Engineer: How does a nanobody grip a largely helical surface where oily side chains lie among charged ones? Covering the oily ones helps, but burying a charge without a partner is costly. Our target is a bacterial protein annotated as a large polyvalent protein-associated domain-containing protein.

Target sequence: MDDILNKDERFRYMLLDRMRTDCEYYLGNGGRNARELWAGDEQLQIEYMVALYNSFDEDSKPQWLTLDEIYEFKELMCDNSYK

Starting nanobody: QVKLQQSGGGLVQPGGSLRLSCAASESIRNIFAMGWYRQAPGNQRELVATITSRGNTMYADSVKGRFTISRDNAKNTVYLQMNNLEPGDTAVYYCNLIRLLGRRSFEDYWGQGTQVTVSS

Predicted structure:
Amino acid sequence: MDDILNKDERFRYMLLDRMRTDCEYYLGNGGRNARELWAGDEQLQIEYMVALYNSFDEDSKPQWLTLDEIYEFKELMCDNSYK
Amino acid sequence: QVKLQQSGGGLVQPGGSLRLSCAASESIRNIFAMGWYRQAPGNQRELVATITSRGNTMYADSVKGRFTISRDNAKNTVYLQMNNLEPGDTAVYYCNLIRLLGRRSFEDYWGQGTQVTVSS
Repeated sequence: MDDILNKDERFRYMLLDRMRTDCEYYLGNGGRNARELWAGDEQLQIEYMVALYNSFDEDSKPQWLTLDEIYEFKELMCDNSYK
Repeated sequence: QVKLQQSGGGLVQPGGSLRLSCAASESIRNIFAMGWYRQAPGNQRELVATITSRGNTMYADSVKGRFTISRDNAKNTVYLQMNNLEPGDTAVYYCNLIRLLGRRSFEDYWGQGTQVTVSS
């Protein structure tokens, strides 16, 4: 966790973008395979995304992602009723 | 090993425009990030612009509104459109690509650099 939070703003921005893309693939054509997630685990993926999102100052937060959307991914990815 | 071939650049008057190109030797669909840095003599290399795989962009404050980064996945190429150039934009511009080697292992690749000179 701390290893990615110590990276510069550009890296954290790019990683968060990639992790959102991974979630979308996981839920779509990726067949809910956790190996398609950067973190390799549904719960861990969400934990990293929340930490990365919160690592940005308020006026620097990515405009293409909200915390609510990350929690929507959590509901869709971490609920065993979808497996 | 990804190789980056840069093109564009040159000498231009203040207020002018240039377009830089950076062609990757491999598909950029799976690339973690692409962007542009610049370095003037005696200065550290600084970020100019970056673009994500989803097309989201981030710019240095000094170039916002003047520079536009874009990508063409079919041509494996990233572009930097530079408008309203100022003498302070004079630098060697480097294309950068970050490749994901493993789950948490990253490798940077750099283009050869291209000189941009803004002079009256």

Analyst: Every structure and verdict here comes from computation, with no laboratory measurement behind it. Numbering runs sequentially along each chain, not by an antibody scheme. Each round is compared with the baseline, the best design so far. That is initially the starting nanobody, which has no reliable modelled position on the target.

Engineer: Does Ile98Leu, in the binder's CDR3 loop, hold the target more firmly?

Analyst: No, the predicted hold is about the same. The swap moves a branch within a hydrophobic side chain of equal size. Neither version docks convincingly, so there are no contacts to compare, and Ile98 stays.

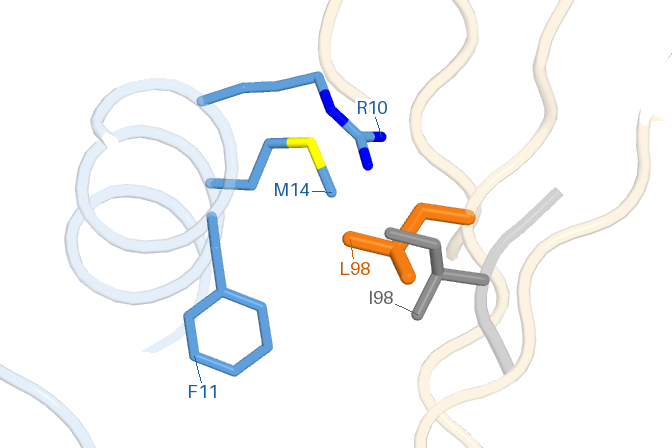
Ile98Leu with target Arg10, Phe11 and Met14, showing the old side chain in gray, the new in orange and target residues in blue. Here and below, any dashes link polar atoms that lie close in one sampled model; only those that persist from model to model count as bonds in the text.

Engineer: With Asn56Gly in CDR2, would binding get stronger?

Analyst: No, it is predicted to weaken. Glycine removes a polar side chain and loosens the backbone, but both placements are too uncertain to show whether either change matters. Asn56 stays.

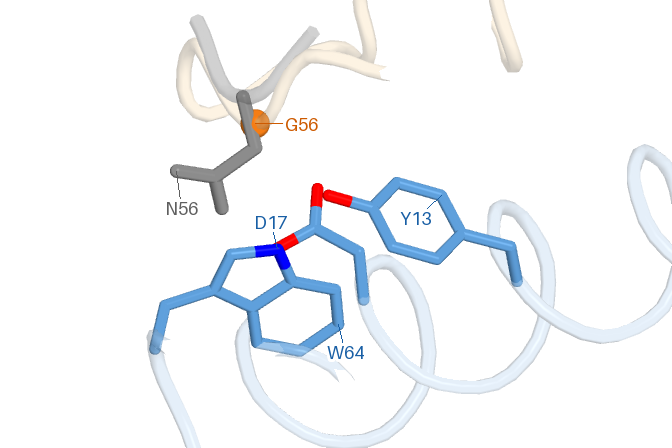
Asn56Gly with target Tyr13, Asp17 and Trp64.

Engineer: What about Gly35Lys + Ile98Glu, in CDR1 and CDR3?

Analyst: The pair impairs predicted binding. Both swaps put charges where there were none, which could be costly if they are buried. With no dependable docking before or after, that remains a guess, and neither swap can be singled out. Both are dropped.

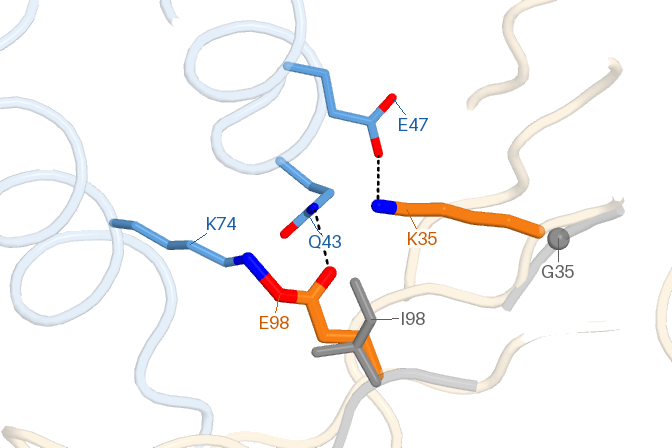
Gly35Lys + Ile98Glu with target Gln43, Glu47 and Lys74, the old binder overlaid on the new pose.

Engineer: Does Phe106Leu in CDR3 improve or worsen binding?

Analyst: Neither; it looks neutral in the prediction. Leu106 does settle against target Phe11, a reasonable hydrophobic partner, whereas the baseline has no clear placement. That contact brings no overall advantage, so the starting design remains the baseline.

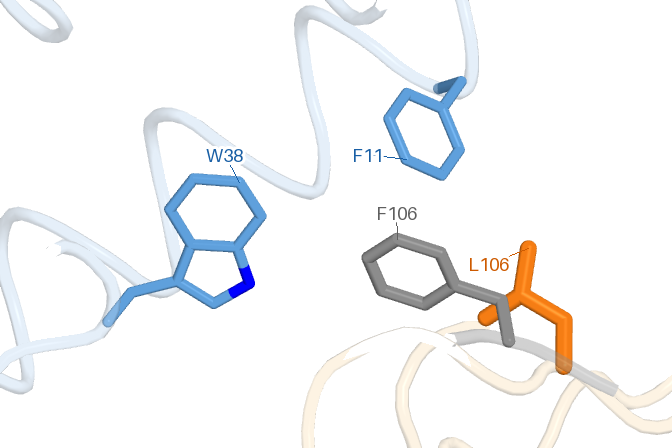
Phe106Leu with target Phe11 and Trp38.

Engineer: Is the target held more firmly with Ser53Leu in CDR2?

Analyst: Yes, more firmly, according to the prediction. The binder now takes up a definite position, although Leu53 only grazes target Asp17. So little contact hardly explains the gain; the larger, oily side chain may instead influence the loop's shape. Ser53Leu enters the baseline.

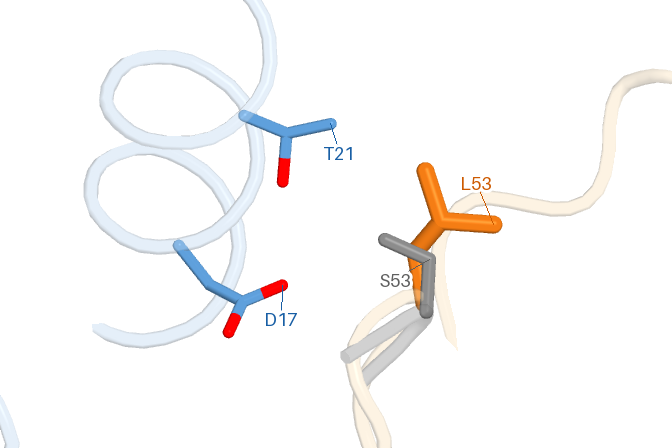
Ser53Leu with target Asp17 and Thr21.

Engineer: If the binder also carried Thr52Ser, next door, would binding strengthen?

Analyst: Yes, the predicted gain is large. Thr52 rests against target Tyr13, Met14 and Asp17, and hydrogen bonds to that aspartate. Serine keeps the bond and the packing on Met14 and Asp17 but leaves Tyr13, while binder Arg54 loses its packing on target Thr21.

Lost contacts don't explain an improvement. Possibly the hydroxyl is the useful part, and threonine's extra methyl hinders the fit against the helix. Ser52 is carried forward.

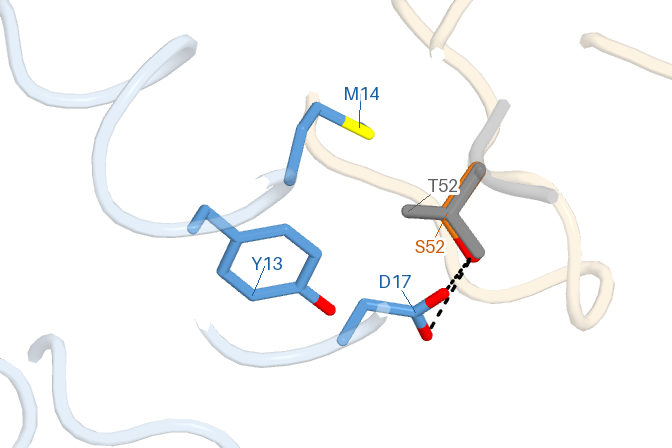
Thr52Ser with target Tyr13, Met14 and Asp17.

Engineer: And Ile98Trp, back in CDR3?

Analyst: No real effect on predicted binding. Ile98 only brushes target Arg10, whereas tryptophan lies against Arg10, Phe11 and Met14. Hydrogen bonds also appear from binder Arg103's backbone to target Arg18, and from binder Arg104 to the backbone of target Trp38. The richer contacts bring no gain, perhaps because accommodating the big ring has its own cost. Ile98 stays.

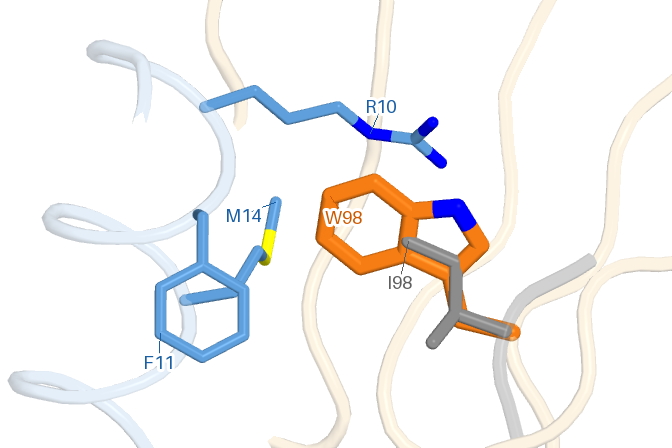
Ile98Trp with target Arg10, Phe11 and Met14.

Engineer: Does Asn56Tyr in CDR2 help or hurt?

Analyst: It worsens predicted binding sharply. Asn56 sits against target Tyr13 and Trp64 and hydrogen bonds to target Asp17. Tyrosine touches those same residues without making the bond, and binder Arg54 loses its hydrogen bond to target Thr21. The ring may be too bulky here, disturbing the neighbouring loop, so I wouldn't assume the missing Asp17 bond is the cause. We keep Asn56.

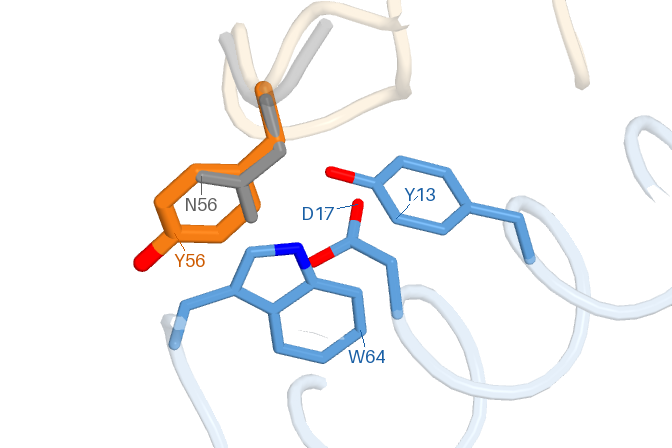
Asn56Tyr with target Tyr13, Asp17 and Trp64.

Engineer: Does Phe32Trp + Leu100Phe, in CDR1 and CDR3, give a firmer hold?

Analyst: Yes, the predicted hold is much firmer. Previously, binder Phe32 covers target Phe11, Met14 and Leu15, while Leu100 scarcely reaches target Arg18. Now Phe100 covers that hydrophobic patch, packs against Arg18 and hydrogen bonds to it through its own backbone. Trp32 lies along target Met14, Asp17, Arg18 and Thr21, and hydrogen bonds to Met14's backbone, as its ring NH allows.

Elsewhere, binder framework residue Tyr37 gains a hydrogen bond to target Asp8, and binder Arg54 and Asn56 gain packing, while Ser52 and Arg103 lose some. The rings seem to divide the helix surface between them, but this round cannot apportion the credit. Both join the baseline.

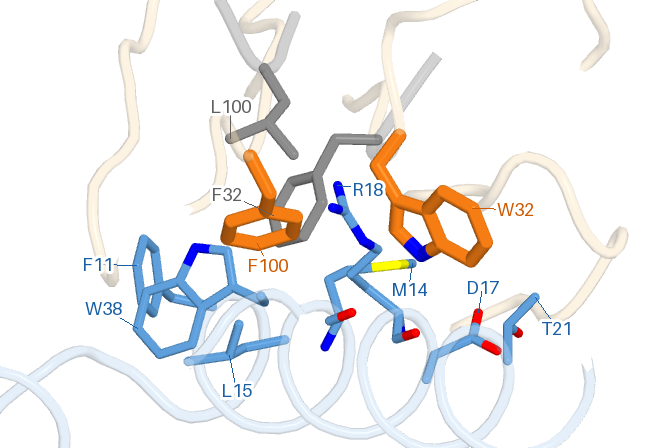
Phe32Trp + Leu100Phe with target Phe11, Met14, Leu15, Asp17, Arg18, Thr21 and Trp38.

Engineer: Would Ala33Arg in CDR1 make binding stronger?

Analyst: No, it is predicted to become far weaker. Ala33 sits against target Met14, and with arginine the binder no longer has a trustworthy placement. A long, charged side chain probably cannot fit where a methyl group meets methionine. Ala33 stays.

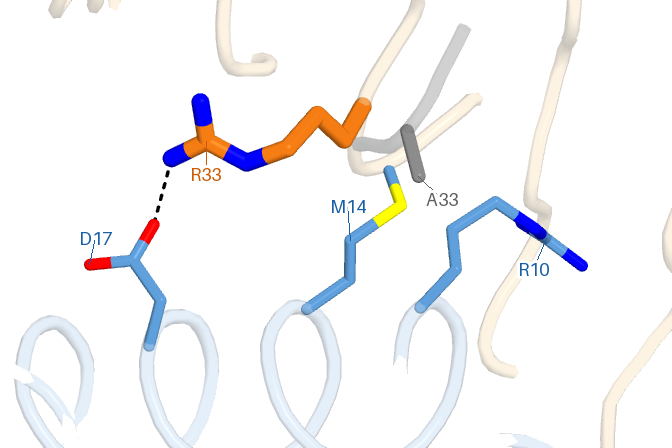
Ala33Arg with target Arg10, Met14 and Asp17.

Engineer: What does Trp32Tyr do?

Analyst: It impairs predicted binding. Tyrosine still packs against target Asp17 and Arg18 and makes a hydrogen bond to Thr21, but gives up tryptophan's packing and backbone bond at target Met14. Binder Ser52 regains contact with target Asp17, while binder Tyr37 loses target Asp8 and binder Arg54 loses packing on target Thr21. Tryptophan's broader ring and its hold on Met14 appear to matter, so it stays.

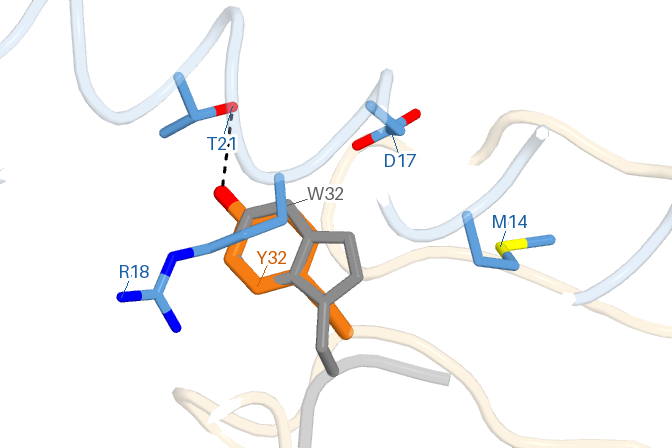
Trp32Tyr with target Met14, Asp17, Arg18 and Thr21.

Engineer: Is Trp32Phe + Asn56Gly better or worse for binding?

Analyst: Much worse, in the prediction. Phe32 keeps target Asp17, Arg18 and Thr21 but loses Met14, and its ring cannot donate a hydrogen bond. Gly56 has no lasting contact, abandoning target Tyr13, Asp17 and Trp64. Binder Met58 and Asn96 also lose interactions with target Arg10. Either swap could contribute, since Asn56Gly alone hurt the starting design and a smaller ring at 32 has just fared worse. Neither is kept.

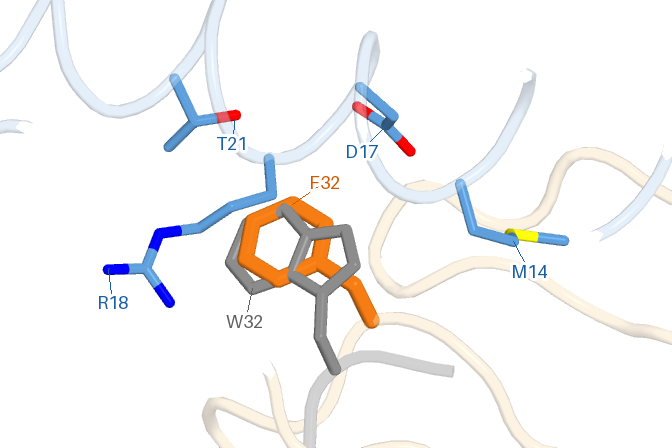
Trp32Phe with target Met14, Asp17, Arg18 and Thr21.

Engineer: Does Thr50Ile + Arg104Leu, in CDR2 and CDR3, tighten the grip?

Analyst: No, the predicted grip is far looser. Isoleucine retains Thr50's packing on target Arg10 and Met14, but lacks the hydroxyl that bonds to Arg10. Binder Arg104 lies against target Trp38, Ala39, Leu44 and Tyr48, with a backbone-to-backbone hydrogen bond to Trp38; leucine maintains none of this.

Binder Asn56 also leaves target Tyr13, and binder Met58 and Asn96 lose interactions with target Arg10. Separate parts of the interface suffer together, so the blame can't be assigned. The baseline stands.

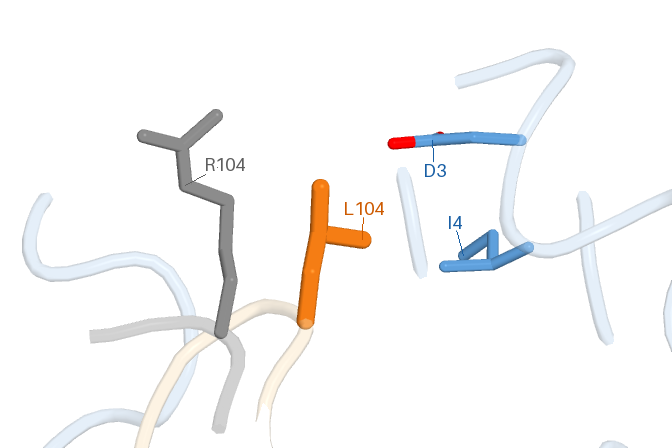
Arg104Leu with target Asp3 and Ile4, the old binder overlaid on the new pose.

Engineer: Would binding strengthen with Arg104Lys?

Analyst: No, it is expected to stay about the same. Lysine preserves the backbone bond to target Trp38 and the packing on Trp38, Ala39, Leu44 and Tyr48. A long side chain with a positive tip seems sufficient, without arginine's particular head group. With nothing gained, Arg104 remains.

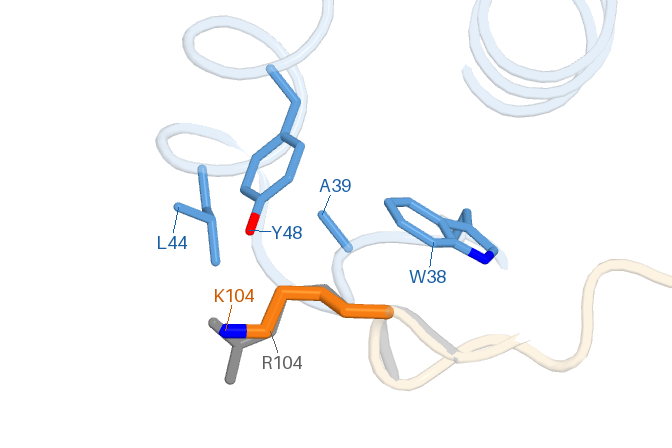
Arg104Lys with target Trp38, Ala39, Leu44 and Tyr48.

Engineer: How about Phe100Met + Arg104Met, both in CDR3?

Analyst: That badly impairs predicted binding. Met100 leaves target Phe11, Met14, Leu15 and Arg18 for Trp38. Met104 touches target Ile4 and Trp38, losing the backbone bond and its other partners. Binder Trp32 moves from target Asp17 and Thr21 onto Phe11 and Leu15, apparently filling the vacancy, and binder Tyr37 loses target Asp8. Losing the ring, the charge or both could drive this rearrangement. Both swaps are dropped.

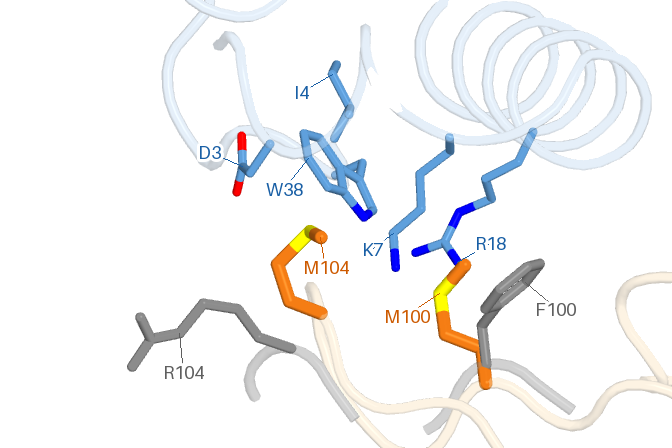
Phe100Met + Arg104Met with target Asp3, Ile4, Lys7, Arg18 and Trp38, the old binder overlaid on the new pose.

Engineer: Does Asn56Leu improve binding or worsen it?

Analyst: Neither; the prediction is about level. Leucine keeps the packing on target Tyr13, Asp17 and Trp64 but cannot hydrogen bond to Asp17, so that bond looks dispensable. Leucine is close to asparagine in size, unlike glycine and tyrosine, which suggests that fit matters more than polarity here. Asn56 stays.

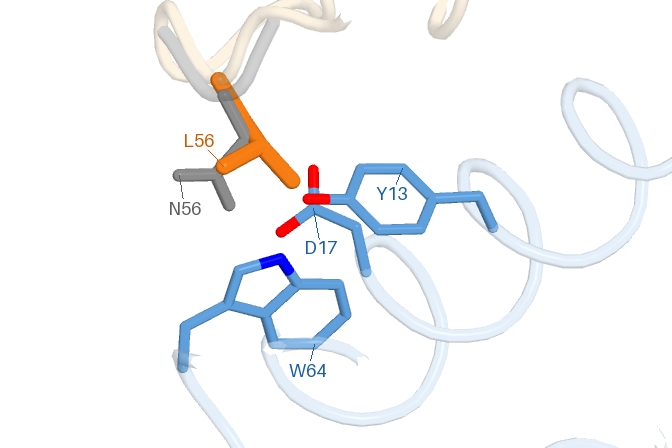
Asn56Leu with target Tyr13, Asp17 and Trp64.

Engineer: Is the target bound more firmly with Phe100His?

Analyst: No, far less firmly, as modelled. Histidine only skims target Arg18, losing the backbone bond and the patch of Phe11, Met14 and Leu15. Binder Trp32 again shifts onto that patch at the expense of target Asp17 and Thr21, and binder Tyr37 loses target Asp8. A smaller, polar ring seems poorly suited to this oily surface. Phe100 is retained.

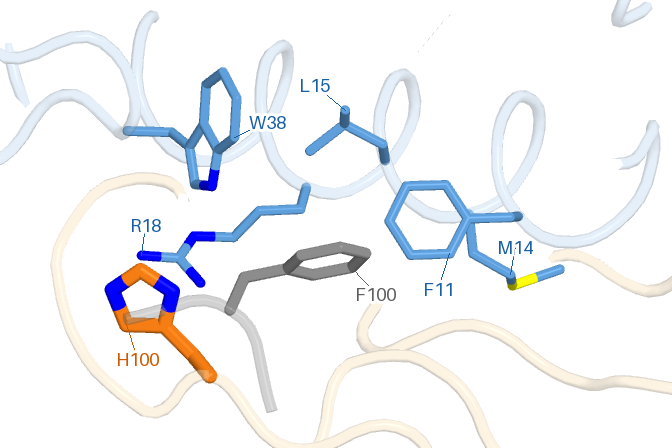
Phe100His with target Phe11, Met14, Leu15, Arg18 and Trp38.

Engineer: Would Phe100Tyr strengthen binding?

Analyst: No, it is predicted to weaken greatly. Tyrosine keeps phenylalanine's contacts and even adds a hydrogen bond to the backbone of target Phe11. However, binder Tyr37 loses its bond to target Asp8, and binder Arg54 its packing on target Thr21. The local contacts don't explain so large a drop. Burying the hydroxyl may be costly, or may nudge the binder out of alignment. Phe100 stays.

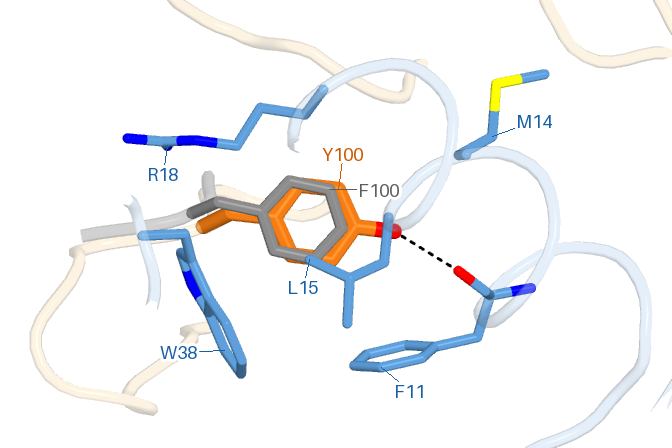
Phe100Tyr with target Phe11, Met14, Leu15, Arg18 and Trp38.

Engineer: Which design comes out best overall?

Analyst: The one carrying Phe32Trp + Thr52Ser + Ser53Leu + Leu100Phe. It is predicted to bind far better than the start, with a confidently modelled interface.

Final nanobody: QVKLQQSGGGLVQPGGSLRLSCAASESIRNIWAMGWYRQAPGNQRELVATISLRGNTMYADSVKGRFTISRDNAKNTVYLQMNNLEPGDTAVYYCNLIRFLGRRSFEDYWGQGTQVTVSS

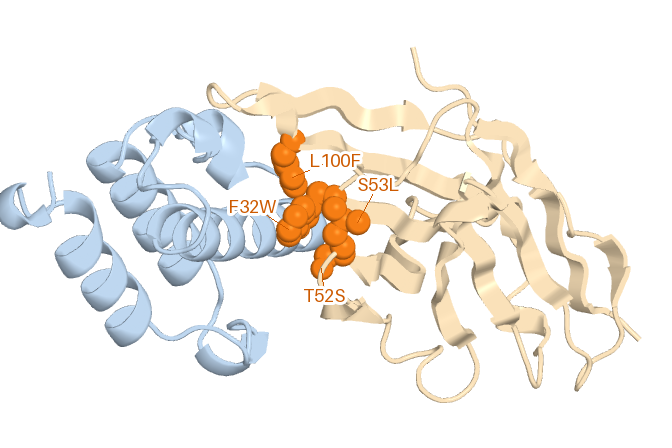
The final complex, with the target pale blue, the binder pale orange and side chains that differ from the start as orange spheres.

Engineer: So what does this target want from a binder?

Analyst: The predictions favor close coverage of the target helix running through Phe11, Met14, Leu15 and Arg18. On the binder, that means a nonpolar phenyl ring at 100, tryptophan at 32 reaching the target's Met14 backbone, and little bulk at 33. In CDR2 they favor serine over threonine at 52, facing target Asp17, and a medium-sized side chain at 56. Leucine is preferred to serine at 53, though its role is unclear.

Around that core, binder Tyr37, Thr50 and Asn96 hydrogen bond to target Arg10, and binder Arg54 forms a salt bridge with target Glu24, although none is tested alone. Binder CDR3 meets target Trp38 backbone to backbone, with either arginine or lysine serving at 104. Binder position 98 tolerates different hydrophobic side chains without benefit.

The predictions argue against polar rings at 100, smaller rings at 32, arginine at 33, and glycine or tyrosine at 56. They also disfavor neutral replacements at 104, though those only appear alongside other swaps. An added contact is no guarantee of a predicted gain; what seems to count is whether the side chain fits while leaving the rest of the interface in place.